Engineer: A glutamate sits between two prolines' worth of loop on this target, a charged spot in greasy surroundings, and a small helical protein is posed against it. The target is a bacterial MIP18 family-like domain-containing protein, and the binder is a 68-residue minibinder.
Target sequence: MVVKEKIIEVLQLCYDPEIPIDLWNLGLIYSIDINDNETEAKDVHITMSLTTPGCSMGQHMANDIKAKVSALDGVSNVDVEVTFDPPWNPEMMTDEARSKLGFDPVATPKNEPKIDVEWE
Starting binder sequence: SPYYFKKREILIEELKEIKEKIKESKNPEDKEKYKKEAKELFKKMRDYFSPSIISLFEKLFEEYIKKN

This is the structural model for those sequences.
Amino acid sequence: MVVKEKIIEVLQLCYDPEIPIDLWNLGLIYSIDINDNETEAKDVHITMSLTTPGCSMGQHMANDIKAKVSALDGVSNVDVEVTFDPPWNPEMMTDEARSKLGFDPVATPKNEPKIDVEWE
Amino acid sequence: SPYYFKKREILIEELKEIKEKIKESKNPEDKEKYKKEAKELFKKMRDYFSPSIISLFEKLFEEYIKKN
Repeated sequence: MVVKEKIIEVLQLCYDPEIPIDLWNLGLIYSIDINDNETEAKDVHITMSLTTPGCSMGQHMANDIKAKVSALDGVSNVDVEVTFDPPWNPEMMTDEARSKLGFDPVATPKNEPKIDVEWE
Repeated sequence: SPYYFKKREILIEELKEIKEKIKESKNPEDKEKYKKEAKELFKKMRDYFSPSIISLFEKLFEEYIKKN
């Protein structure tokens, strides 16, 4: 029952507004940084992207993540950053997402989000 | 809206069906027929998806065609 694993579960409940696939499986979560603060709680910084740069729904998606992750026990501060560096591409989707859309698995290994649990 | 979300799901399912027909096809004429049906489907999808999402599905479809 690690905070990291609960965050990932929550991200699988956040959906893209056009594609009926969660943000984790779409490969839109680039990193999760979990840091201890001076209490027993954790500070969480999530870096994400969008399938379309300039999508008006980007802030809504970021706010949805923030709300859901902030509701987890042991989490005090959540910050969500949207980036387009690197630009998202379909190869970032998991095999589960590809299967849900009717596509074959990627022969090359998929990107995995960088998850850091650091003191800083 | 729930109506548009359901329409998007239906269109994605139609694309999946076309991909299965291409995979099951044994001759080039049938494959070309189904590729043509996919192009018509992408035109319909314009009413429910942004242009960038249409480009995404077209790219994934092209990758699928190269494999099958």
What holds the two together at the outset?

Analyst: The glutamate is E18 of the target, and three binder residues meet it in the model: R8 on helix 1, and F49 and S50 in the loop before helix 3. S50 hydrogen-bonds E18, partly through its own backbone. Helix 1 then runs along the target, with F5, E9 and I12 against P20, and K16 and K19 reaching the backbone around L101 and G102. Helix 3 adds I53 on I19, L56 on P90, F57 on L101 and L60 on F103. All of this is computed, not measured: models generate the interfaces, and scoring them predicts the binding effects.

Engineer: The first round pairs two substitutions on helix 1, F5I and I12G. How does the starting design take them?

Analyst: Badly: the pair is expected to hurt binding by a large margin, so the starting design remains the parent. F5 and I12 both rest on the target's P20, and I12 also reaches L101. With both changed, the model no longer settles on a placement it trusts, so there are no new contacts to read. Glycine has no side chain to offer a greasy surface, which probably contributes, but the two changes can't be separated.

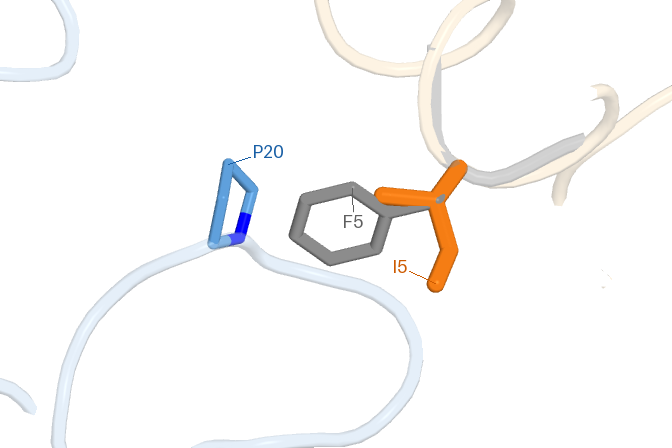
F5I on the binder, laid onto the earlier design's pose near target residue P20, with the old side chain gray, the new one orange and the target blue. Dashes in these pictures mark polar contacts in a single prediction; some don't hold up in repeat predictions, and the text doesn't count them.

Engineer: Next, E9Q alone, also on helix 1. It removes a negative charge and keeps nearly the same size. Does the charge matter?

Analyst: Hardly at all, by the calculation: predicted affinity is about level, and the parent stays. E9 lies against the target's P20, and Q9 does the same. Proline's side chain carries no charge, so there is probably little for the glutamate's charge to gain here.

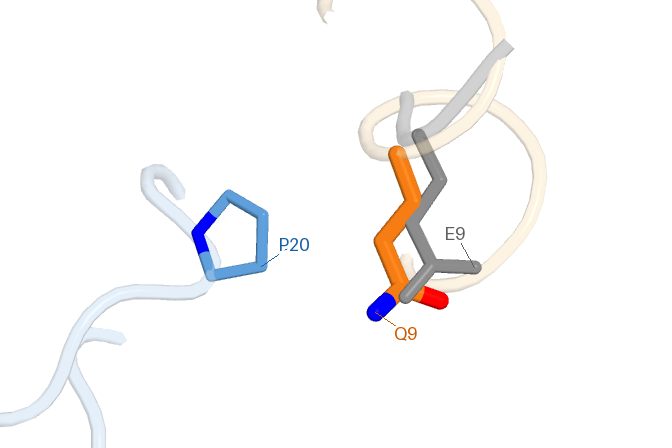
E9Q on the binder, beside target residue P20.

Engineer: Now K19R, toward the far end of helix 1, together with K67L near the end of helix 3. One keeps a positive charge and the other removes one. What follows?

Analyst: No real change in predicted affinity, so the parent is kept. K19's side chain hydrogen-bonds the backbone of the target's L101 and G102; R19 keeps only the G102 bond, while still lying against G102 and F103. K67 had only a marginal touch on D104 and P105, and L67 has none. Meanwhile the binder's K23 picks up a salt bridge with D104. These small gains and losses may simply offset each other.

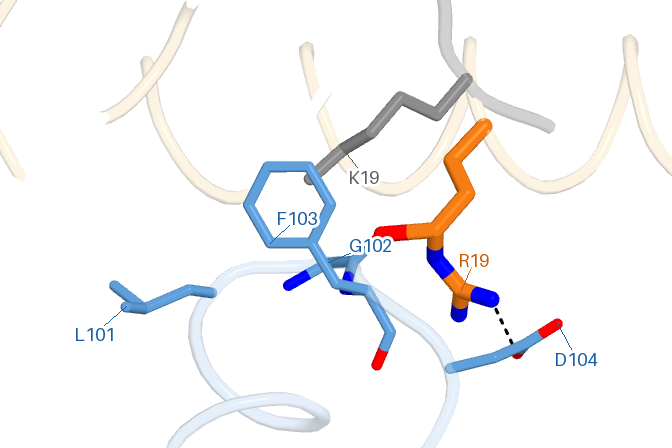
K19R on the binder, near target residues L101, G102, F103 and D104.

Engineer: Back to position 5 with F5M, joined by N68H at the very end of the chain. Where does that pair land?

Analyst: The modelled interface improves, and the design with M5 and H68 becomes the new parent. F5 met only P20, whereas M5 covers P17, E18 and P20. At the tail, N68 only grazed the target's D104, and H68 now hydrogen-bonds it. One contact goes the other way, as F57 loses its hold on L101. A flexible, greasy methionine plausibly suits this proline-rich loop, but the round doesn't show how much either substitution contributes.

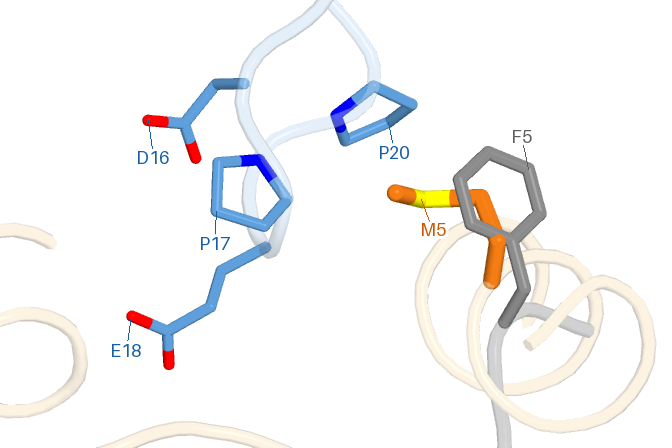
F5M on the binder, near target residues D16, P17, E18 and P20.

Engineer: From that parent, F49M in the loop before helix 3 comes with K67R on helix 3. An aromatic ring goes, and a positive charge is kept. Better or worse?

Analyst: Worse, on prediction, and the parent is unchanged. F49 rests against the target's E18, and M49 scarcely reaches it. R67, by contrast, gains a good deal: a salt bridge with D104 and a hydrogen bond to the backbone of P105. Since the gains at 67 don't rescue the result, the lost cover at E18 is the likelier culprit, though the pair leaves that unproven.

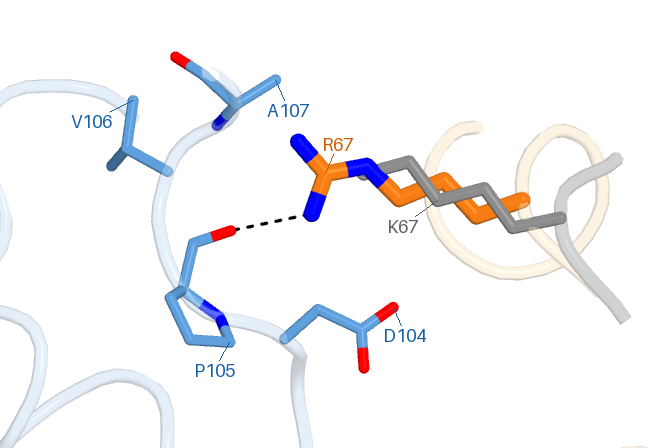
K67R on the binder, near target residues D104, P105, V106 and A107.

Engineer: R8L on helix 1 and L56P on helix 3 come together next. What does the model make of them?

Analyst: The pair is strongly disfavored by the calculation, and the parent holds. R8's side chain hydrogen-bonds the backbone of P17 and lies along E18, while L56 sits against W88 and P90. Neither replacement has a reliable modelled position. Proline tends to disrupt a helix, and position 56 is within one, so L56P is a natural suspect. Losing arginine's charge beside E18 could also cost something.

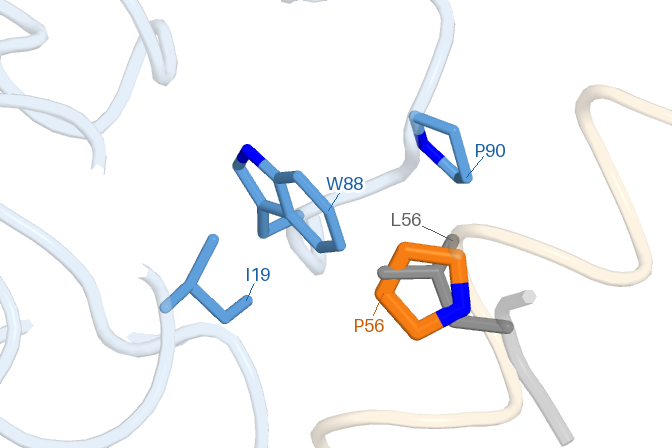
L56P on the binder, near target residues I19, W88 and P90.

Engineer: Position 56 again, this time as L56F, with E9A on helix 1. Would an aromatic side chain suit a site that has a tryptophan?

Analyst: Not according to the prediction, which has binding falling sharply; the parent stays. E9 had its contact with P20 and L56 had W88 and P90, but the variant yields no dependable pose to compare. Phenylalanine is bulkier than leucine and may not fit the space there. That remains a guess, because E9A changed at the same time.

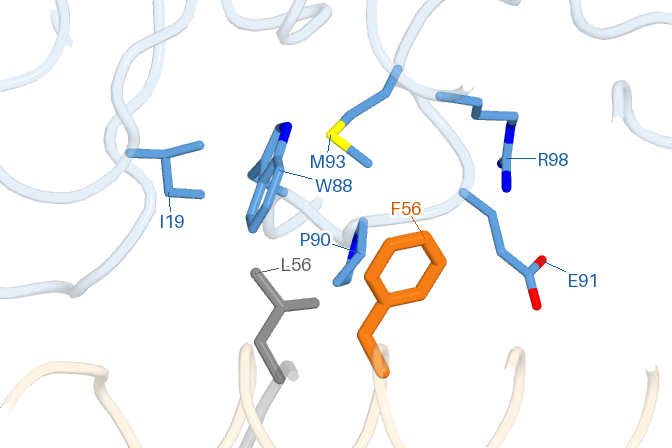
L56F on the binder, near target residues I19, W88, P90, E91, M93 and R98.

Engineer: The next round combines K19S on helix 1 with F49E in the loop. A long charged side chain becomes a short polar one, and a ring becomes an acid. The effect?

Analyst: Predicted affinity is far lower, and the parent is retained. K19 had been bonding to the backbone of L101 and lying on G102 and F103, and F49 had been covering E18. The model can't place the variant convincingly. An acid at 49 would put like charge near the target's E18, a plausible source of trouble, while serine is too short to replace much of lysine's reach. How the blame divides is unknown.

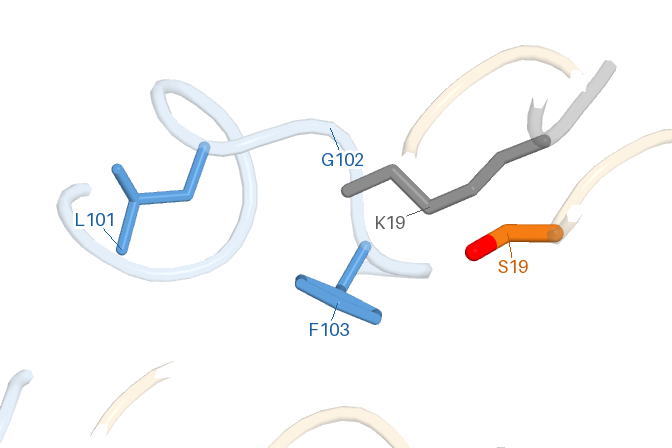
K19S on the binder, near target residues L101, G102 and F103.

Engineer: On helix 3, S52A and F61K go in together. The first loses a hydroxyl, the second swaps a ring for a charge. Does either matter?

Analyst: Together they are expected to hurt, so the parent carries on. Yet the contacts look almost untouched: residue 52 stays against the target's T52 as serine or alanine, and residue 61 has only a slight brush with F103 either way. Nothing in that list accounts for the drop.

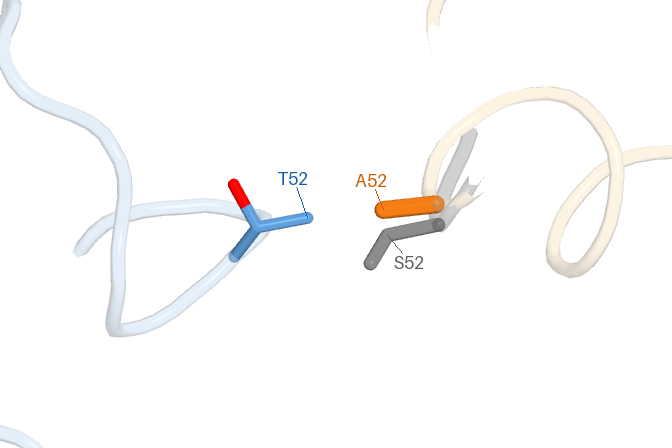
S52A on the binder, beside target residue T52.

Engineer: K19L comes by itself, trading a charged side chain for a greasy one. What does the helix lose or gain?

Analyst: It gains: the substitution is favored by the calculation, and L19 joins the parent. The hydrogen bond to the backbone of L101 is gone, but L19 still covers G102 and F103. Around it, L15 now meets F103, F57 regains L101 and L60 reaches M93. A nonpolar side chain probably matches F103 better than a charged one, and here the credit belongs to a single change.

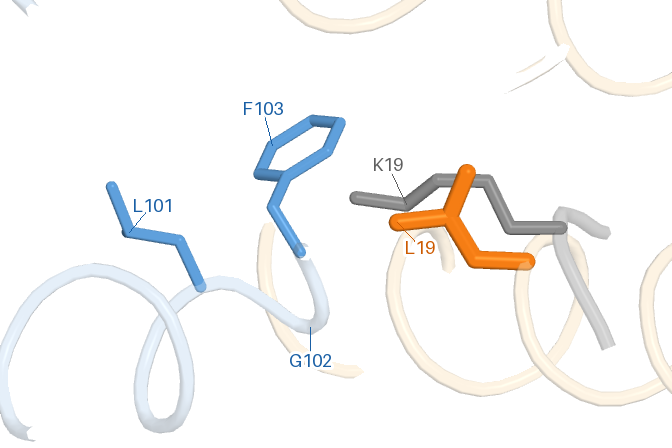
K19L on the binder, near target residues L101, G102 and F103.

Engineer: E32M is on helix 2, which hasn't come up so far. What does it do?

Analyst: Next to nothing; the prediction is level and the parent is unchanged. Neither E32 nor M32 makes a lasting contact with the target, which fits the flat result.

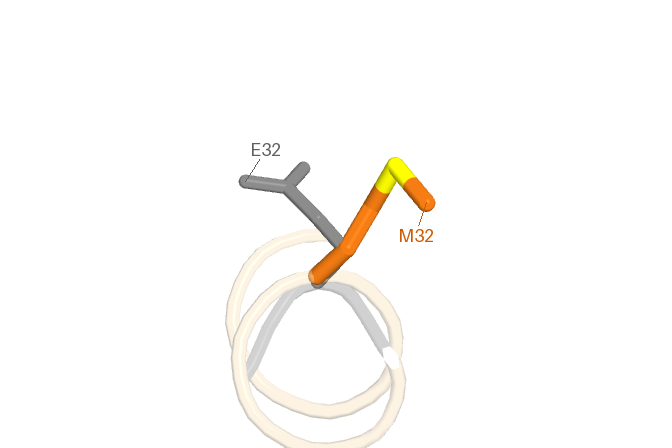
E32M on the binder, with no target residue close enough to be drawn.

Engineer: L19I keeps position 19 greasy and the same size, moving only the branch point. Is the difference visible?

Analyst: Very much so: predicted affinity drops steeply, and L19 stays in the parent. The odd part is that I19 lists the same neighbors as L19, G102 and F103, so the contacts don't explain the fall. The side chain's shape is the only thing that changed, so greasiness alone is evidently not enough here.

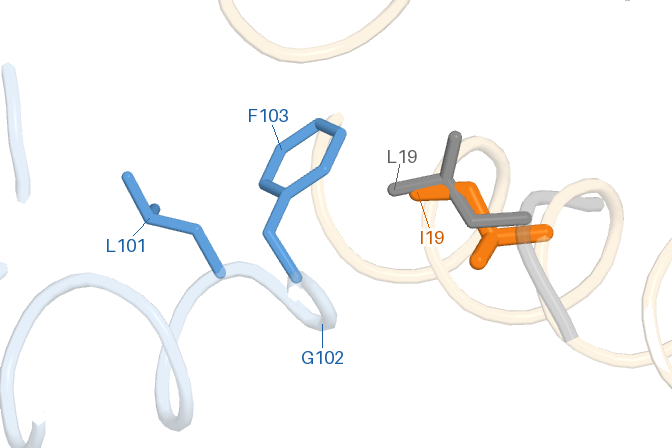
L19I on the binder, near target residues L101, G102 and F103.

Engineer: E20R on helix 1 and L56I on helix 3 arrive as a pair. One reverses a charge, the other moves a branch. What is the verdict?

Analyst: The pair is expected to help, and both R20 and I56 enter the parent. The contacts don't say why. Residue 20 has no steady contact with the target before or after, and I56 keeps L56's places against W88 and P90. Neither substitution can claim the gain.

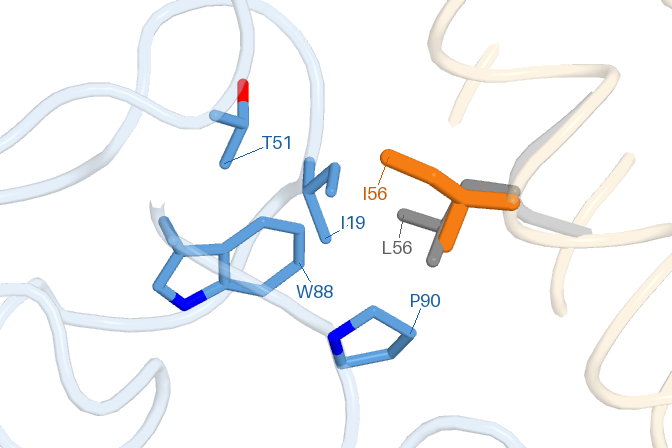
L56I on the binder, near target residues I19, T51, W88 and P90.

Engineer: Then L19N with L60I, a polar side chain on helix 1 and another moved branch on helix 3. How do they fare?

Analyst: The modelled interface deteriorates, and the parent stands. N19 hydrogen-bonds the backbone of L101 and G102 and still touches G102 and F103. I60 keeps P90 and F103, and F61 even gains F103. So the new bonds don't make up for whatever is lost. Swapping a greasy side chain for a polar one beside F103 is a reasonable suspect, but L60I may share the blame.

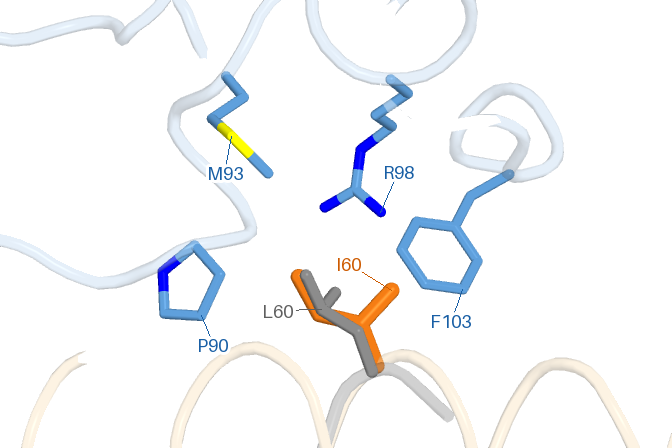
L60I on the binder, near target residues P90, M93, R98 and F103.

Engineer: I54V and K67R, both on helix 3, form the next round. Does the arginine earn its place this time?

Analyst: Not visibly. Predicted affinity is about even, and the parent is kept. Residue 54 has no steady target contact in either form. K67 only skims D104, while R67 forms a salt bridge with it. Opposite charges do attract, but this bridge appears to add little overall.

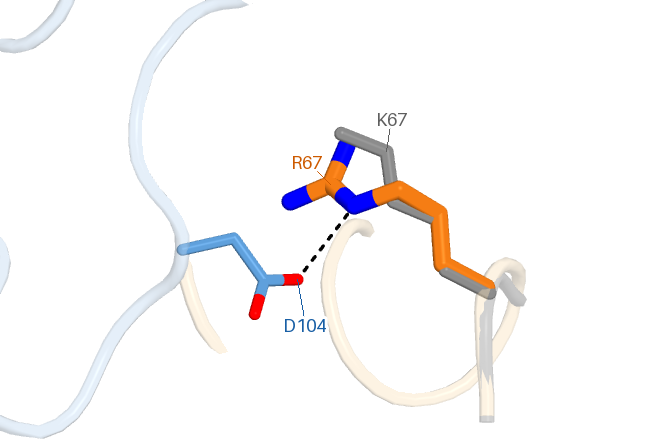
K67R on the binder, beside target residue D104.

Engineer: R8L returns, now without a partner. What does the arginine contribute?

Analyst: Something worth having, it seems: without it predicted affinity is lower, so R8 remains in the parent. L8 gives up the hydrogen bond to P17's backbone and the contact with E18, and settles on P20 instead. Its neighbors shift too, with M5 losing P17 and E18, and E9 losing P20. A positive charge beside the acidic E18 likely suits the site better than a greasy side chain.

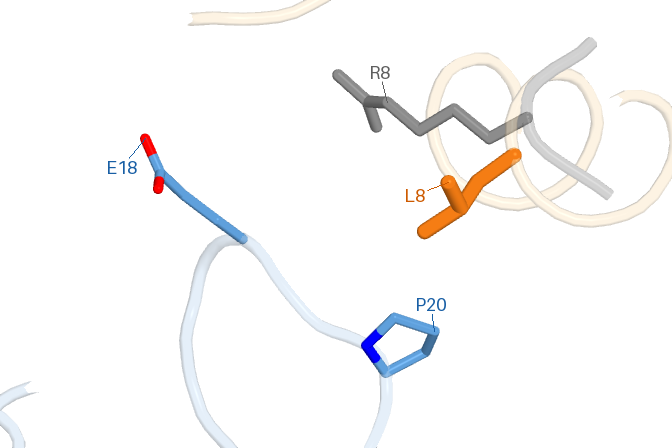
R8L on the binder, with the old binder laid onto the new pose, near target residues E18 and P20.

Engineer: E9L on helix 1 is paired with K67R. Does a greasy residue against P20 do more than the glutamate?

Analyst: The calculation sees no meaningful difference, and the parent stays as it is. L9 meets P20 just as E9 does, and R67 again gains its salt bridge with D104. Neither change appears to move the balance much.

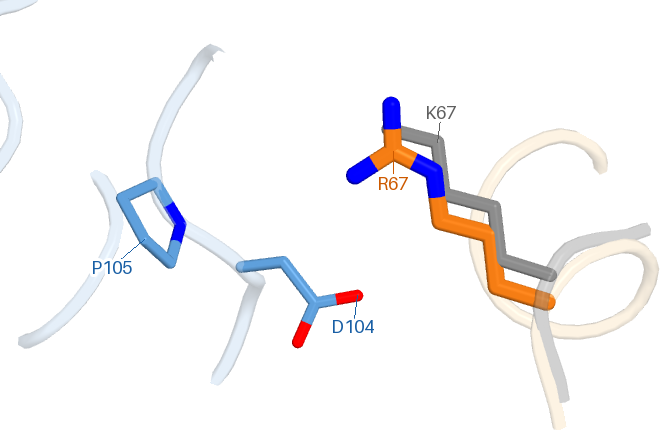
K67R on the binder, near target residues D104 and P105.

Engineer: Which design stands at the end, and how does it compare with the start?

Analyst: The parent with F5M, K19L, E20R, L56I and N68H, which is predicted to bind far better than the starting design.
Final binder sequence: SPYYMKKREILIEELKEILRKIKESKNPEDKEKYKKEAKELFKKMRDYFSPSIISIFEKLFEEYIKKH

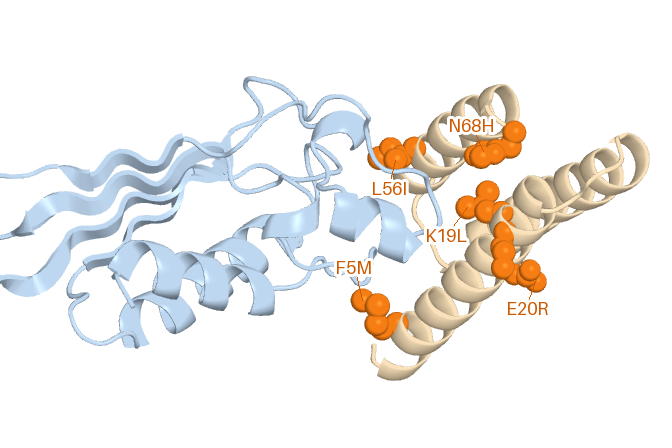
The whole final complex, with the target pale blue, the binder pale orange and the side chains that differ from the start shown as orange spheres.

Engineer: So what does this target want from a binder?

Analyst: The predictions favor a binder that handles two kinds of surface. Around P17, E18 and P20, they favor a positive charge at R8, which alone was tested and missed. M5 came in with a gain, though shared with H68. F49 seems best left aromatic, since methionine and glutamate both accompanied losses, each alongside another change. Position 9 is forgiving: glutamine and leucine both hold level.

Around L101, G102 and F103, position 19 is the most sensitive. Leucine is favored over lysine, and isoleucine is strongly disfavored despite similar contacts, so shape counts as well as greasiness. Serine and asparagine came with losses too, in mixed rounds. On helix 3, position 56 favors a branched aliphatic side chain against W88 and P90; proline and phenylalanine are best avoided, with the caution that each had a partner.

Extra polar bonds are a weak guide: the salt bridge from R67 to D104 never brought a predicted gain. Keep the greasy contacts and R8 first, and treat any new bond at the edge as a bonus to be tested.